# Antibody swaps against a bacterial effector binding domain

The target is a bacterial transcription activator effector binding domain-containing protein from Lactobacillales.

Target sequence: MNEQRFTMMNLASREMVGNIQDIIEIVSTVELNNYGEGRFQNGPTMVEFKPTEIENEEQTFKVYLPINEEVSGEGNDGVNWKWIPELDIKKVLRSRVPFDEGIETKLEEMKSYLQENSIPYEDRLILLFSKIYEEYWVDLVIPYV

Starting antibody Fv, with VH and VL each numbered sequentially: VH: EVKLEESGGGLVQPGGSMKLSCAASGFTLEINLFDWVRQSPEKGLEWVAEISKNPDETAIHYAESVKGRFTVSRDDSKSSVYLQMNSLRAEDTGIYYCSGFGLNYWGQGTLVTVSA VL: QVVLTQSPGIMSASPGEKVTITCSASSSVDEMYWFQQKPGTSPKLWIYSTSKLASGVPARFRGSGSGTSYSLTISRMEAEDAATYYCQQDDSDLYTFGGGTKLEIK

Folding the sequences together gives this model.
């Protein structure tokens, strides 16, 4: 668990609606669809949402794909991608966990650290998904103030 | 007990040099984002410099008023950050604070007086 | 870079009076931060993201504003509120502070 600056470059972004409990299926689907469009990722898939809404049956997410070529907004697949040259958040708390060990436990640990130290933070969670061998590892990123 | 502790202030002549230190202790996590902020009666609070790490590289920023004269550096093995101040001017006089986790934690400050 | 101008520079208020301190930005900023500093101590984050109170800050404090015009309001002055208040913005990695407002108790 570290505090740091969080900067990601050259992102194709879209909004989605779904259940966050299906996050791995969401990530896998987005990655397969992007590959099917002939585009290659240059970094981890990211998902952003409000952790206070995690118990809702449906949530709005932002999904980001790092791609080293600009993606224009309209497509024949019905997906409207927004190009973000830079996502830059100066102050974050970041931690990494194997997906199978539970994101919720790590999230509560991170929130407890900020609360115990009286550090205000946003209702905003960014997850970065990396597949190492056959396992997902997830970075949790919480912007703090 | 968590704290940031500045040291190295004192009296210095115009054109002189001085190095400030800030040591972090008692924190469960190592601080990545450090800032230097100074305070004088004439100007109040003035941000001076910032140092942090993105995953594999150091990011450093300076206020325009000190750019080219001040250098910020860090030694993570000592949980410390430093401010090397060169070509000091009378307007650099003030209390220098170290801050961590952005501006959420502040040390007690160290006084720098630049006077003939 | 963004210049923050606070008004007034110094003011006094009696217990129970409403206090308003203003902060003007030379160009539009997304949000404003406020710090409280008492003599002999380091500044403390008081209000963040324009209107949110830091931990332990009394509910009589309020932050408001947008664009180039921001304010800190105390609904009823208490003796413990006597301090210097600084506005602060962090746009584009270049932090700037206002000149400060010294608030005294009558």
């Amino acid at each position: 668990m570290n505090e740091q600056r969080f900067t990601m470059m050259n992102l194709a972004s879209r909004e989605m609606v779904g259940n966050i409990q299906d996050i791995i299926e969401i990530v896998s689907t987005v990655e397969l669809n992007n590959y099917g469009e002939g585009r290659f990722q240059n970094g981890p898939t990211m998902v952003e949402f409000k952790p206070t809404e995690i118990e809702n049956e449906e949530q709005t997410f932002k999904v980001y794909l790092p791609i080293n070529e600009e993606v224009s907004g309209e497509g024949n697949d019905g997906v409207n991608w927004k190009w973000i040259p830079e996502l830059d958040i100066k102050k974050v708390l970041r931690s990494r966990v194997p997906f199978d060990e539970g994101i919720e436990t790590k999230l509560e640990e991170m929130k407890s650290y900020l609360q115990e130290n009286s550090i205000p933070y946003e209702d905003r969670l960014i997850l970065l998904f990396s597949k190492i061998y056959e396992e997902y590892w997830v970075d949790l990123v919480i912007p703090y103030v | 007990e968590v704290k940031l502790e500045e040291s190295g202030g004192g009296l210095v002549q115009p054109g002189g040099s001085m190095k400030l230190s800030c040591a972090a202790s008692g924190f469960t996590l190592e601080i990545n984002l450090f800032d230097w902020v100074r305070q004088s009666p004439e100007k109040g609070l003035e941000w001076v410099a910032e140092i942090s790490k993105n995953p594999d590289e150091t990011a450093i920023h300076y206020a325009e008023s000190v750019k080219g004269r001040f250098t910020v550096s860090r030694d993570d093995s000592k949980s410390s950050v430093y401010l090397q101040m060169n070509s000091l001017r009378a307007e650099d006089t003030g209390i220098y604070y170290c801050s961590g986790f952005g501006l959420n934690y502040w040390g007690q400050g160290t006084l720098v007086t630049v006077s003939a | 870079q963004v210049v923050l101008t606070q008004s007034p520079g110094i003011m006094s208020a009696s217990p129970g009076e409403k206090v308003t301190i203003t902060c003007s930005a030379s160009s539009s900023v997304d949000e404003m931060y406020w710090f409280q500093q008492k003599p002999g101590t380091s500044p403390k984050l008081w209000i963040y993201s324009t209107s949110k109170l830091a931990s332990g800050v009394p509910a009589r404090f309020r932050g408001s504003g947008s664009g180039t015009s921001y304010s800190l309001t105390i609904s009823r002055m208490e003796a413990e509120d006597a301090a210097t208040y600084y506005c602060q913005q962090d746009d584009s990695d270049l932090y700037t502070f206002g000149g400060g407002t010294k608030l005294e108790i009558k």

All structures and outcomes here are predictions from models, and none has been checked by experiment.

## VL Y48S

Problem: How does the starting design fare with serine at framework position VL 48?

Solution: The mutant is far inferior by the score and is dropped. VL Y48 lies against the target's loop residues P120 and V145, but with serine the antibody cannot be placed reliably. A small polar group probably cannot cover this nonpolar patch as a ring does.

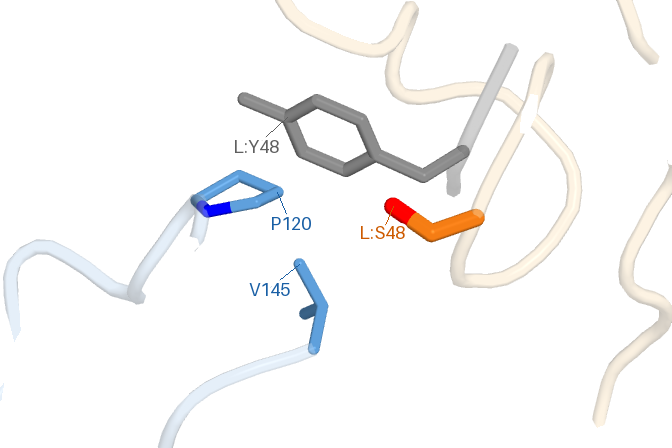
VL Y48S beside target P120 and V145, with the old side chain gray, the new one orange and target residues blue. Throughout, dashed lines are the polar contacts of just the one model drawn; the text follows the consensus of the predictions, so the two can differ.

## VH F101M

Problem: What follows from putting methionine at VH 101, in CDR-H3?

Solution: A stronger binder is expected, and this becomes the best design so far. Methionine keeps phenylalanine's contacts with target E3, I119 and Y144 and adds Y113, perhaps because its flexible chain fits where a rigid ring cannot. Elsewhere, VH P55 meets target Q4, while VH Y105 loses a hydrogen bond to the backbone of target N117.

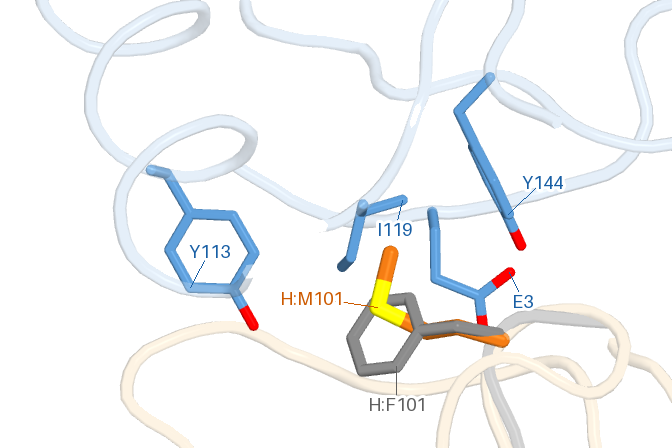
VH F101M among target E3, Y113, I119 and Y144.

## VH Y105Q

Problem: With VH M101 in place, how does glutamine compare with tyrosine at VH 105, also in CDR-H3?

Solution: It is inferior by the score, so tyrosine stays. Tyrosine hydrogen-bonds to target N117, in a helix, and rests on I119. Glutamine bonds to the N117 backbone but leaves I119, and the contact between VH P55 and target Q4 disappears. A hydrogen bond alone seems a poor substitute for the ring's packing.

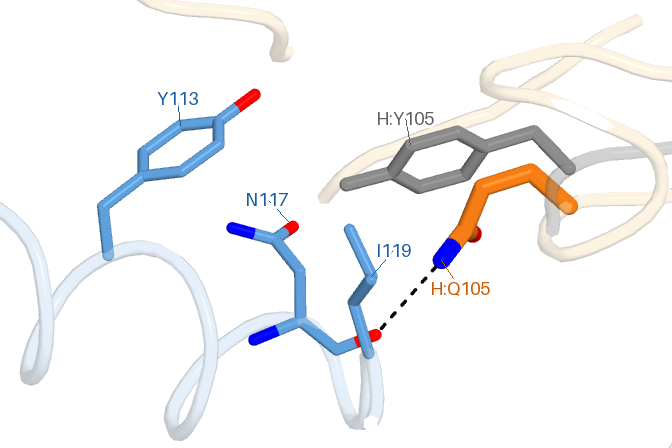
VH Y105Q near target Y113, N117 and I119.

## VH F27L

Problem: What does leucine do at VH 27, in CDR-H1?

Solution: The score is essentially unchanged, and the swap is not kept. Phenylalanine only grazes target Y113, and leucine makes no consistent contact, so there is apparently little to lose.

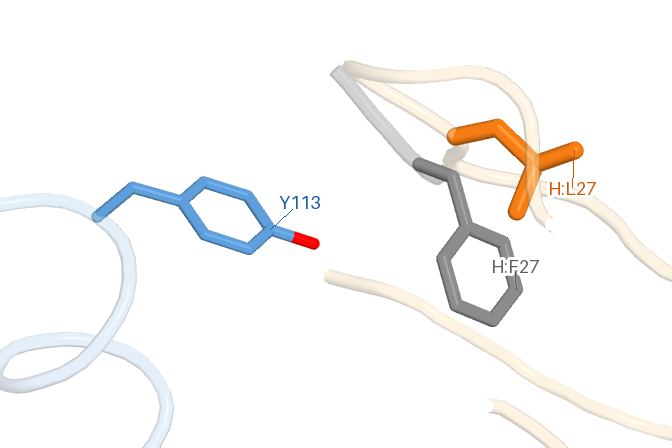
VH F27L near target Y113.

## VL D93Q

Problem: What happens when VL 93, in CDR-L3, trades aspartate for neutral glutamine?

Solution: The mutant ties with the best design so far and is set aside. A salt bridge to target R5 gives way to a hydrogen bond from the VL 93 backbone to target K90. VH L33 and VH E50 also settle against K90, and VH K53 forms a backbone-to-backbone bond with R5. These gains may offset the lost charge pair.

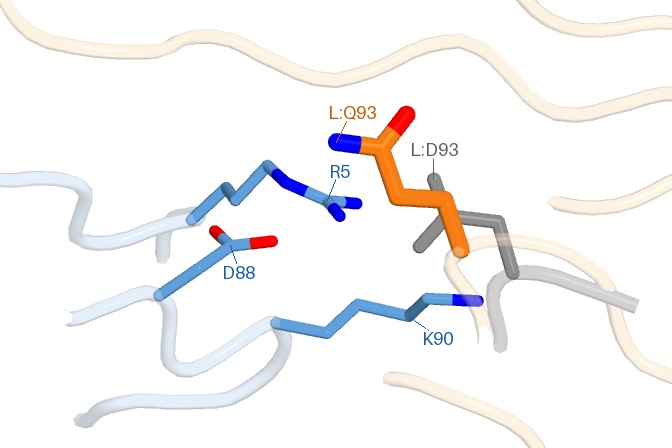
VL D93Q with target R5, D88 and K90.

## VH L33R

Problem: What is the effect of arginine at VH 33, in CDR-H1?

Solution: A much weaker binder is expected, so leucine remains. Leucine leans on target K91 while its backbone hydrogen-bonds to target E3. The arginine mutant has no dependable pose, possibly because a long, positive side chain is crowded and repelled beside that lysine.

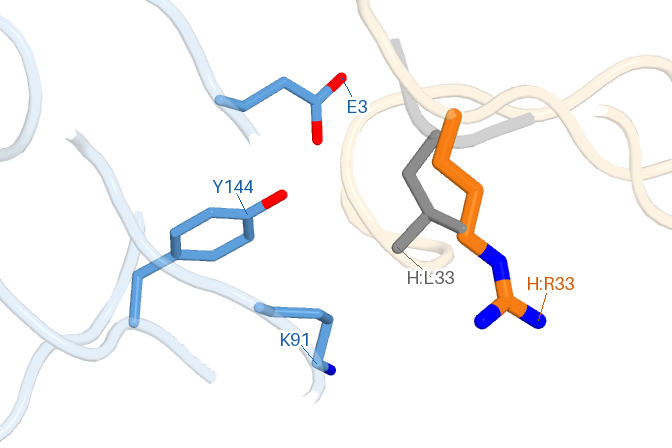
VH L33R with target E3, K91 and Y144.

## VH E30R + VH L33F + VL Y48G

Problem: How do two CDR-H1 swaps and a framework glycine perform together?

Solution: By the score, the combination is far inferior and is discarded. VH 30 stays marginal with either residue. VH F33 lies against target E3, Q4 and R5, giving up K91 and the backbone bond to E3. VL G48 loses target P120 and only brushes V145.

Among other shifts, VH M101 leaves target Y144, and VL E31 nears the like-charged target E122. Removing the VL 48 ring is a plausible cause, given VL Y48S, but the three effects cannot be separated.

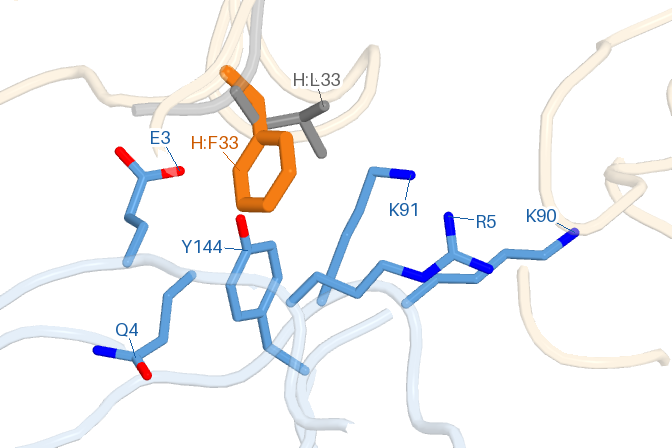
VH L33F with target E3, Q4, R5, K90, K91 and Y144.

## VH E50R + VL Y48N + VL S55D

Problem: What comes of changing CDR-H2, the VL framework and CDR-L2 at once?

Solution: This mutant is expected to bind far more weakly, and none of its swaps is retained. No trustworthy pose emerges. Arginine replaces VH E50's salt bridge partner for target K90 with a like charge, and asparagine removes the ring covering target P120 and V145. VL S55 only skims target S118 to begin with. Either of the first two swaps could be responsible, though none is isolated.

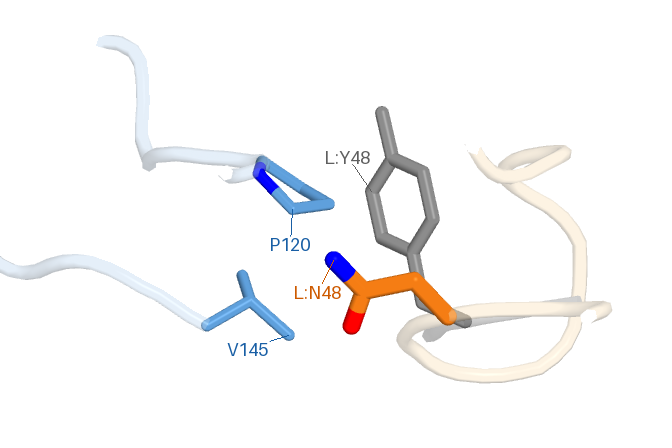
VL Y48N, overlaid on the earlier design's pose, with target P120 and V145.

## VH N32K

Problem: How does lysine fare at VH 32, in CDR-H1?

Solution: The expectation is a weaker binder, so asparagine stays. Both residues sit against target E3, in a strand, and bond to it through their own backbone. Lysine, however, loses asparagine's side-chain hydrogen bond to the E3 backbone and forms no salt bridge in return. Fit appears to matter more here than opposite charge.

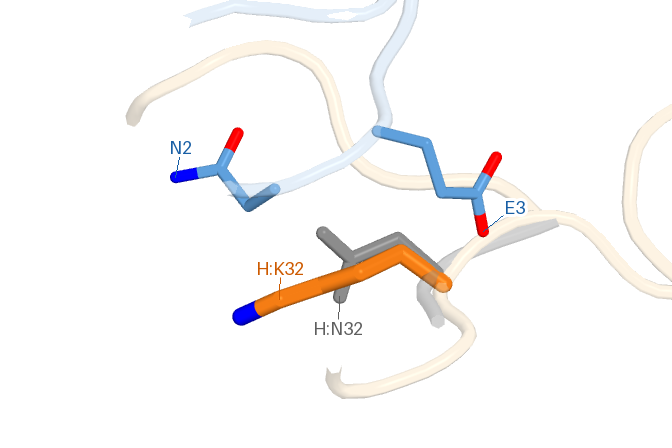
VH N32K beside target N2 and E3.

## VH Y105S

Problem: What results from shrinking VH 105 to serine?

Solution: The mutant is inferior by the score and is not carried forward. Serine holds on to neither target N117 nor I119, probably because it is too short. VH N32 gains contact with target Q4, and VL Y95 hydrogen-bonds to target K90, but these apparently do not compensate.

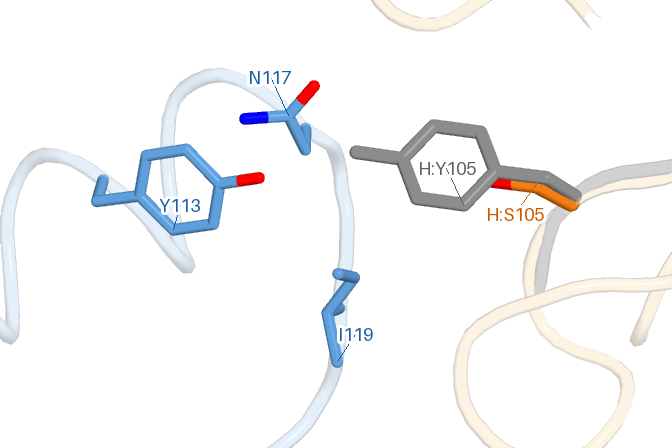
VH Y105S near target Y113, N117 and I119.

## VH L29I

Problem: Does it matter if VH 29, in CDR-H1, changes from leucine to isoleucine?

Solution: The two are about level by the score, and leucine is retained. Both nestle against target M1, N2 and Y113, suggesting that this spot accepts either branching pattern at the same size.

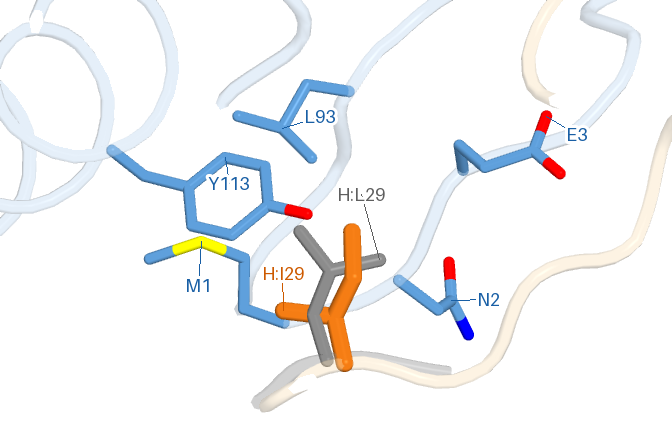
VH L29I among target M1, N2, E3, L93 and Y113.

## VH M101L

Problem: How does leucine compare with methionine at VH 101?

Solution: Leucine is expected to give a much weaker binder, so methionine stays. Contacts with target E3 and Y144 survive, but Y113 and I119 are lost, and VH Y105 also slips off I119. Methionine and phenylalanine both reach I119, so the shorter, branched leucine probably lacks the necessary length or shape.

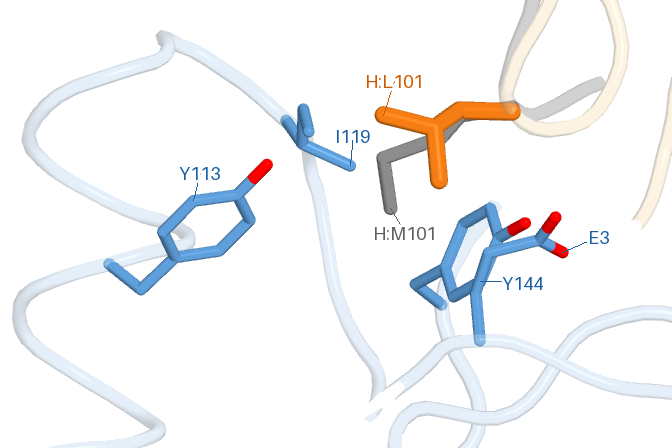
VH M101L among target E3, Y113, I119 and Y144.

## VH L29F

Problem: What does an aromatic ring do at VH 29?

Solution: The mutant is far inferior by the score and is dropped. Leucine fits against target M1, N2 and Y113, whereas phenylalanine leaves the binding pose uncertain. Since isoleucine is tolerated, the ring is probably too bulky.

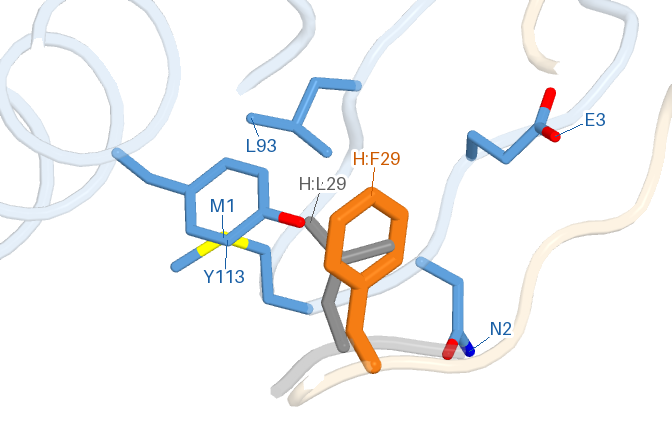
VH L29F among target M1, N2, E3, L93 and Y113.

## VH Y105W + VL Y33N + VL Y95K

Problem: What happens when tyrosines in CDR-H3, CDR-L1 and CDR-L3 are replaced together?

Solution: A far weaker binder is predicted, and the best design so far stands. VH W105 lies on target N117 and I119, though without tyrosine's hydrogen bond. VL N33 loses the ring's contact with target V145. VL K95 gives up a faint contact with target K90 and K91 and brings a like charge to that region. The VL swaps are plausible causes, but none of the three is isolated.

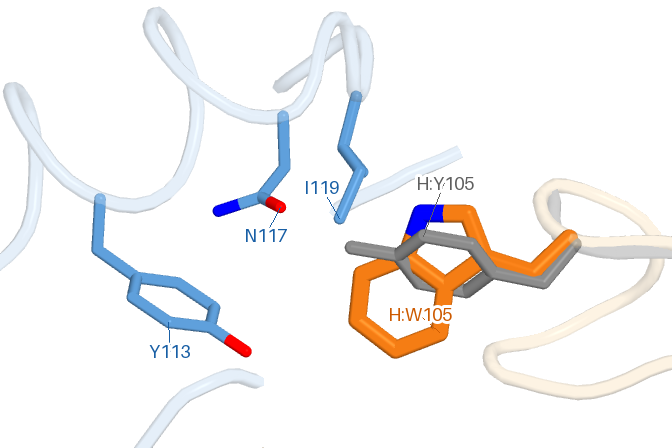
VH Y105W near target Y113, N117 and I119.

## VH N32S + VH Y105W + VL S49Y

Problem: How does tryptophan at VH 105 fare alongside swaps in CDR-H1 and CDR-L2?

Solution: This mutant is superior by the score, and all three swaps are kept. VH S32 trades asparagine's side-chain bond for a backbone-to-backbone bond with target E3 and also touches Q4. VH W105 again covers target N117 and I119. Where VL S49 only brushes target V145, tyrosine presses against both V145 and E122 and hydrogen-bonds to E122.

Elsewhere, VH L33 reaches target K90 and the VH G102 backbone bonds to target Y144, while VH P55 leaves target Q4. No single swap can be credited, but tryptophan is evidently acceptable in this setting.

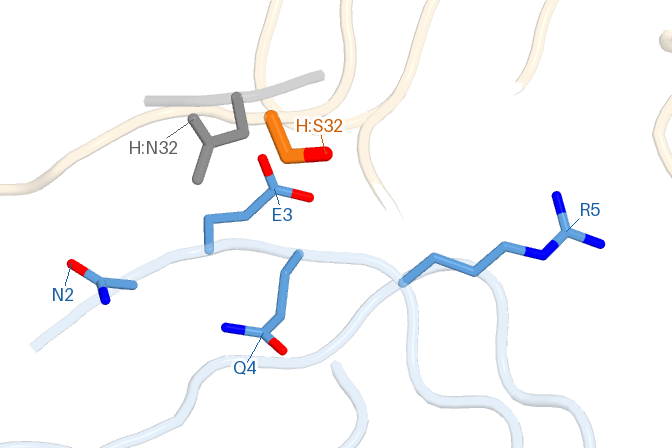
VH N32S beside target N2, E3, Q4 and R5.

## The resulting design

The best design overall carries VH N32S + VH F101M + VH Y105W + VL S49Y. It is expected to be a much stronger binder than the starting design, although its interface is modelled with only moderate confidence.

Final sequence: VH: EVKLEESGGGLVQPGGSMKLSCAASGFTLEISLFDWVRQSPEKGLEWVAEISKNPDETAIHYAESVKGRFTVSRDDSKSSVYLQMNSLRAEDTGIYYCSGMGLNWWGQGTLVTVSA VL: QVVLTQSPGIMSASPGEKVTITCSASSSVDEMYWFQQKPGTSPKLWIYYTSKLASGVPARFRGSGSGTSYSLTISRMEAEDAATYYCQQDDSDLYTFGGGTKLEIK

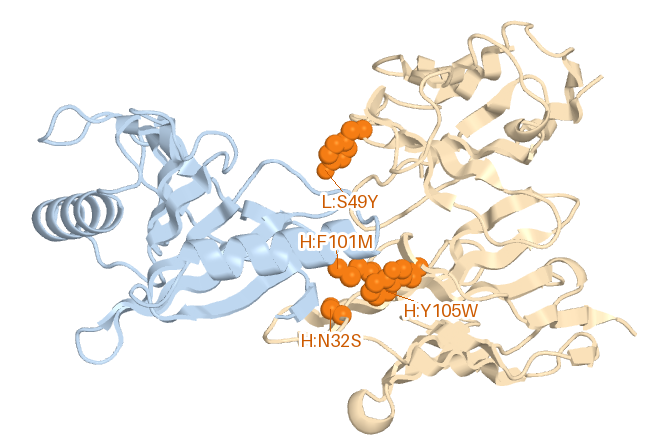
The whole final complex, with the target pale blue, the antibody pale orange and side chains that differ from the start as orange spheres.

## What this target wants

The predictions favor aromatic cover over the target's P120 and V145. Tyrosine at VL 48 has the clearest support, while tyrosines at VL 33 and VL 49 also contact V145 but are tested only in combinations. In CDR-H3, they favor a long, flexible methionine at VH 101, among target E3, I119 and Y144, and a large ring at VH 105, over target N117 and I119.

Along the target's N-terminal stretch, they favor leucine or isoleucine at VH 29, a compact polar residue at VH 32 and leucine at VH 33, with backbone hydrogen bonds to target E3. Glutamate at VH 50 complements target K90, though it is never changed alone. VH 27 and VL 93 tolerate the swaps tried.

The predictions disfavor small side chains at VL 48, glutamine or serine at VH 105, leucine at VH 101, phenylalanine at VH 29, lysine at VH 32 and arginine at VH 33. Every mutant that adds positive charge near target K90 and K91 is expected to be a much weaker binder, so that too is best avoided.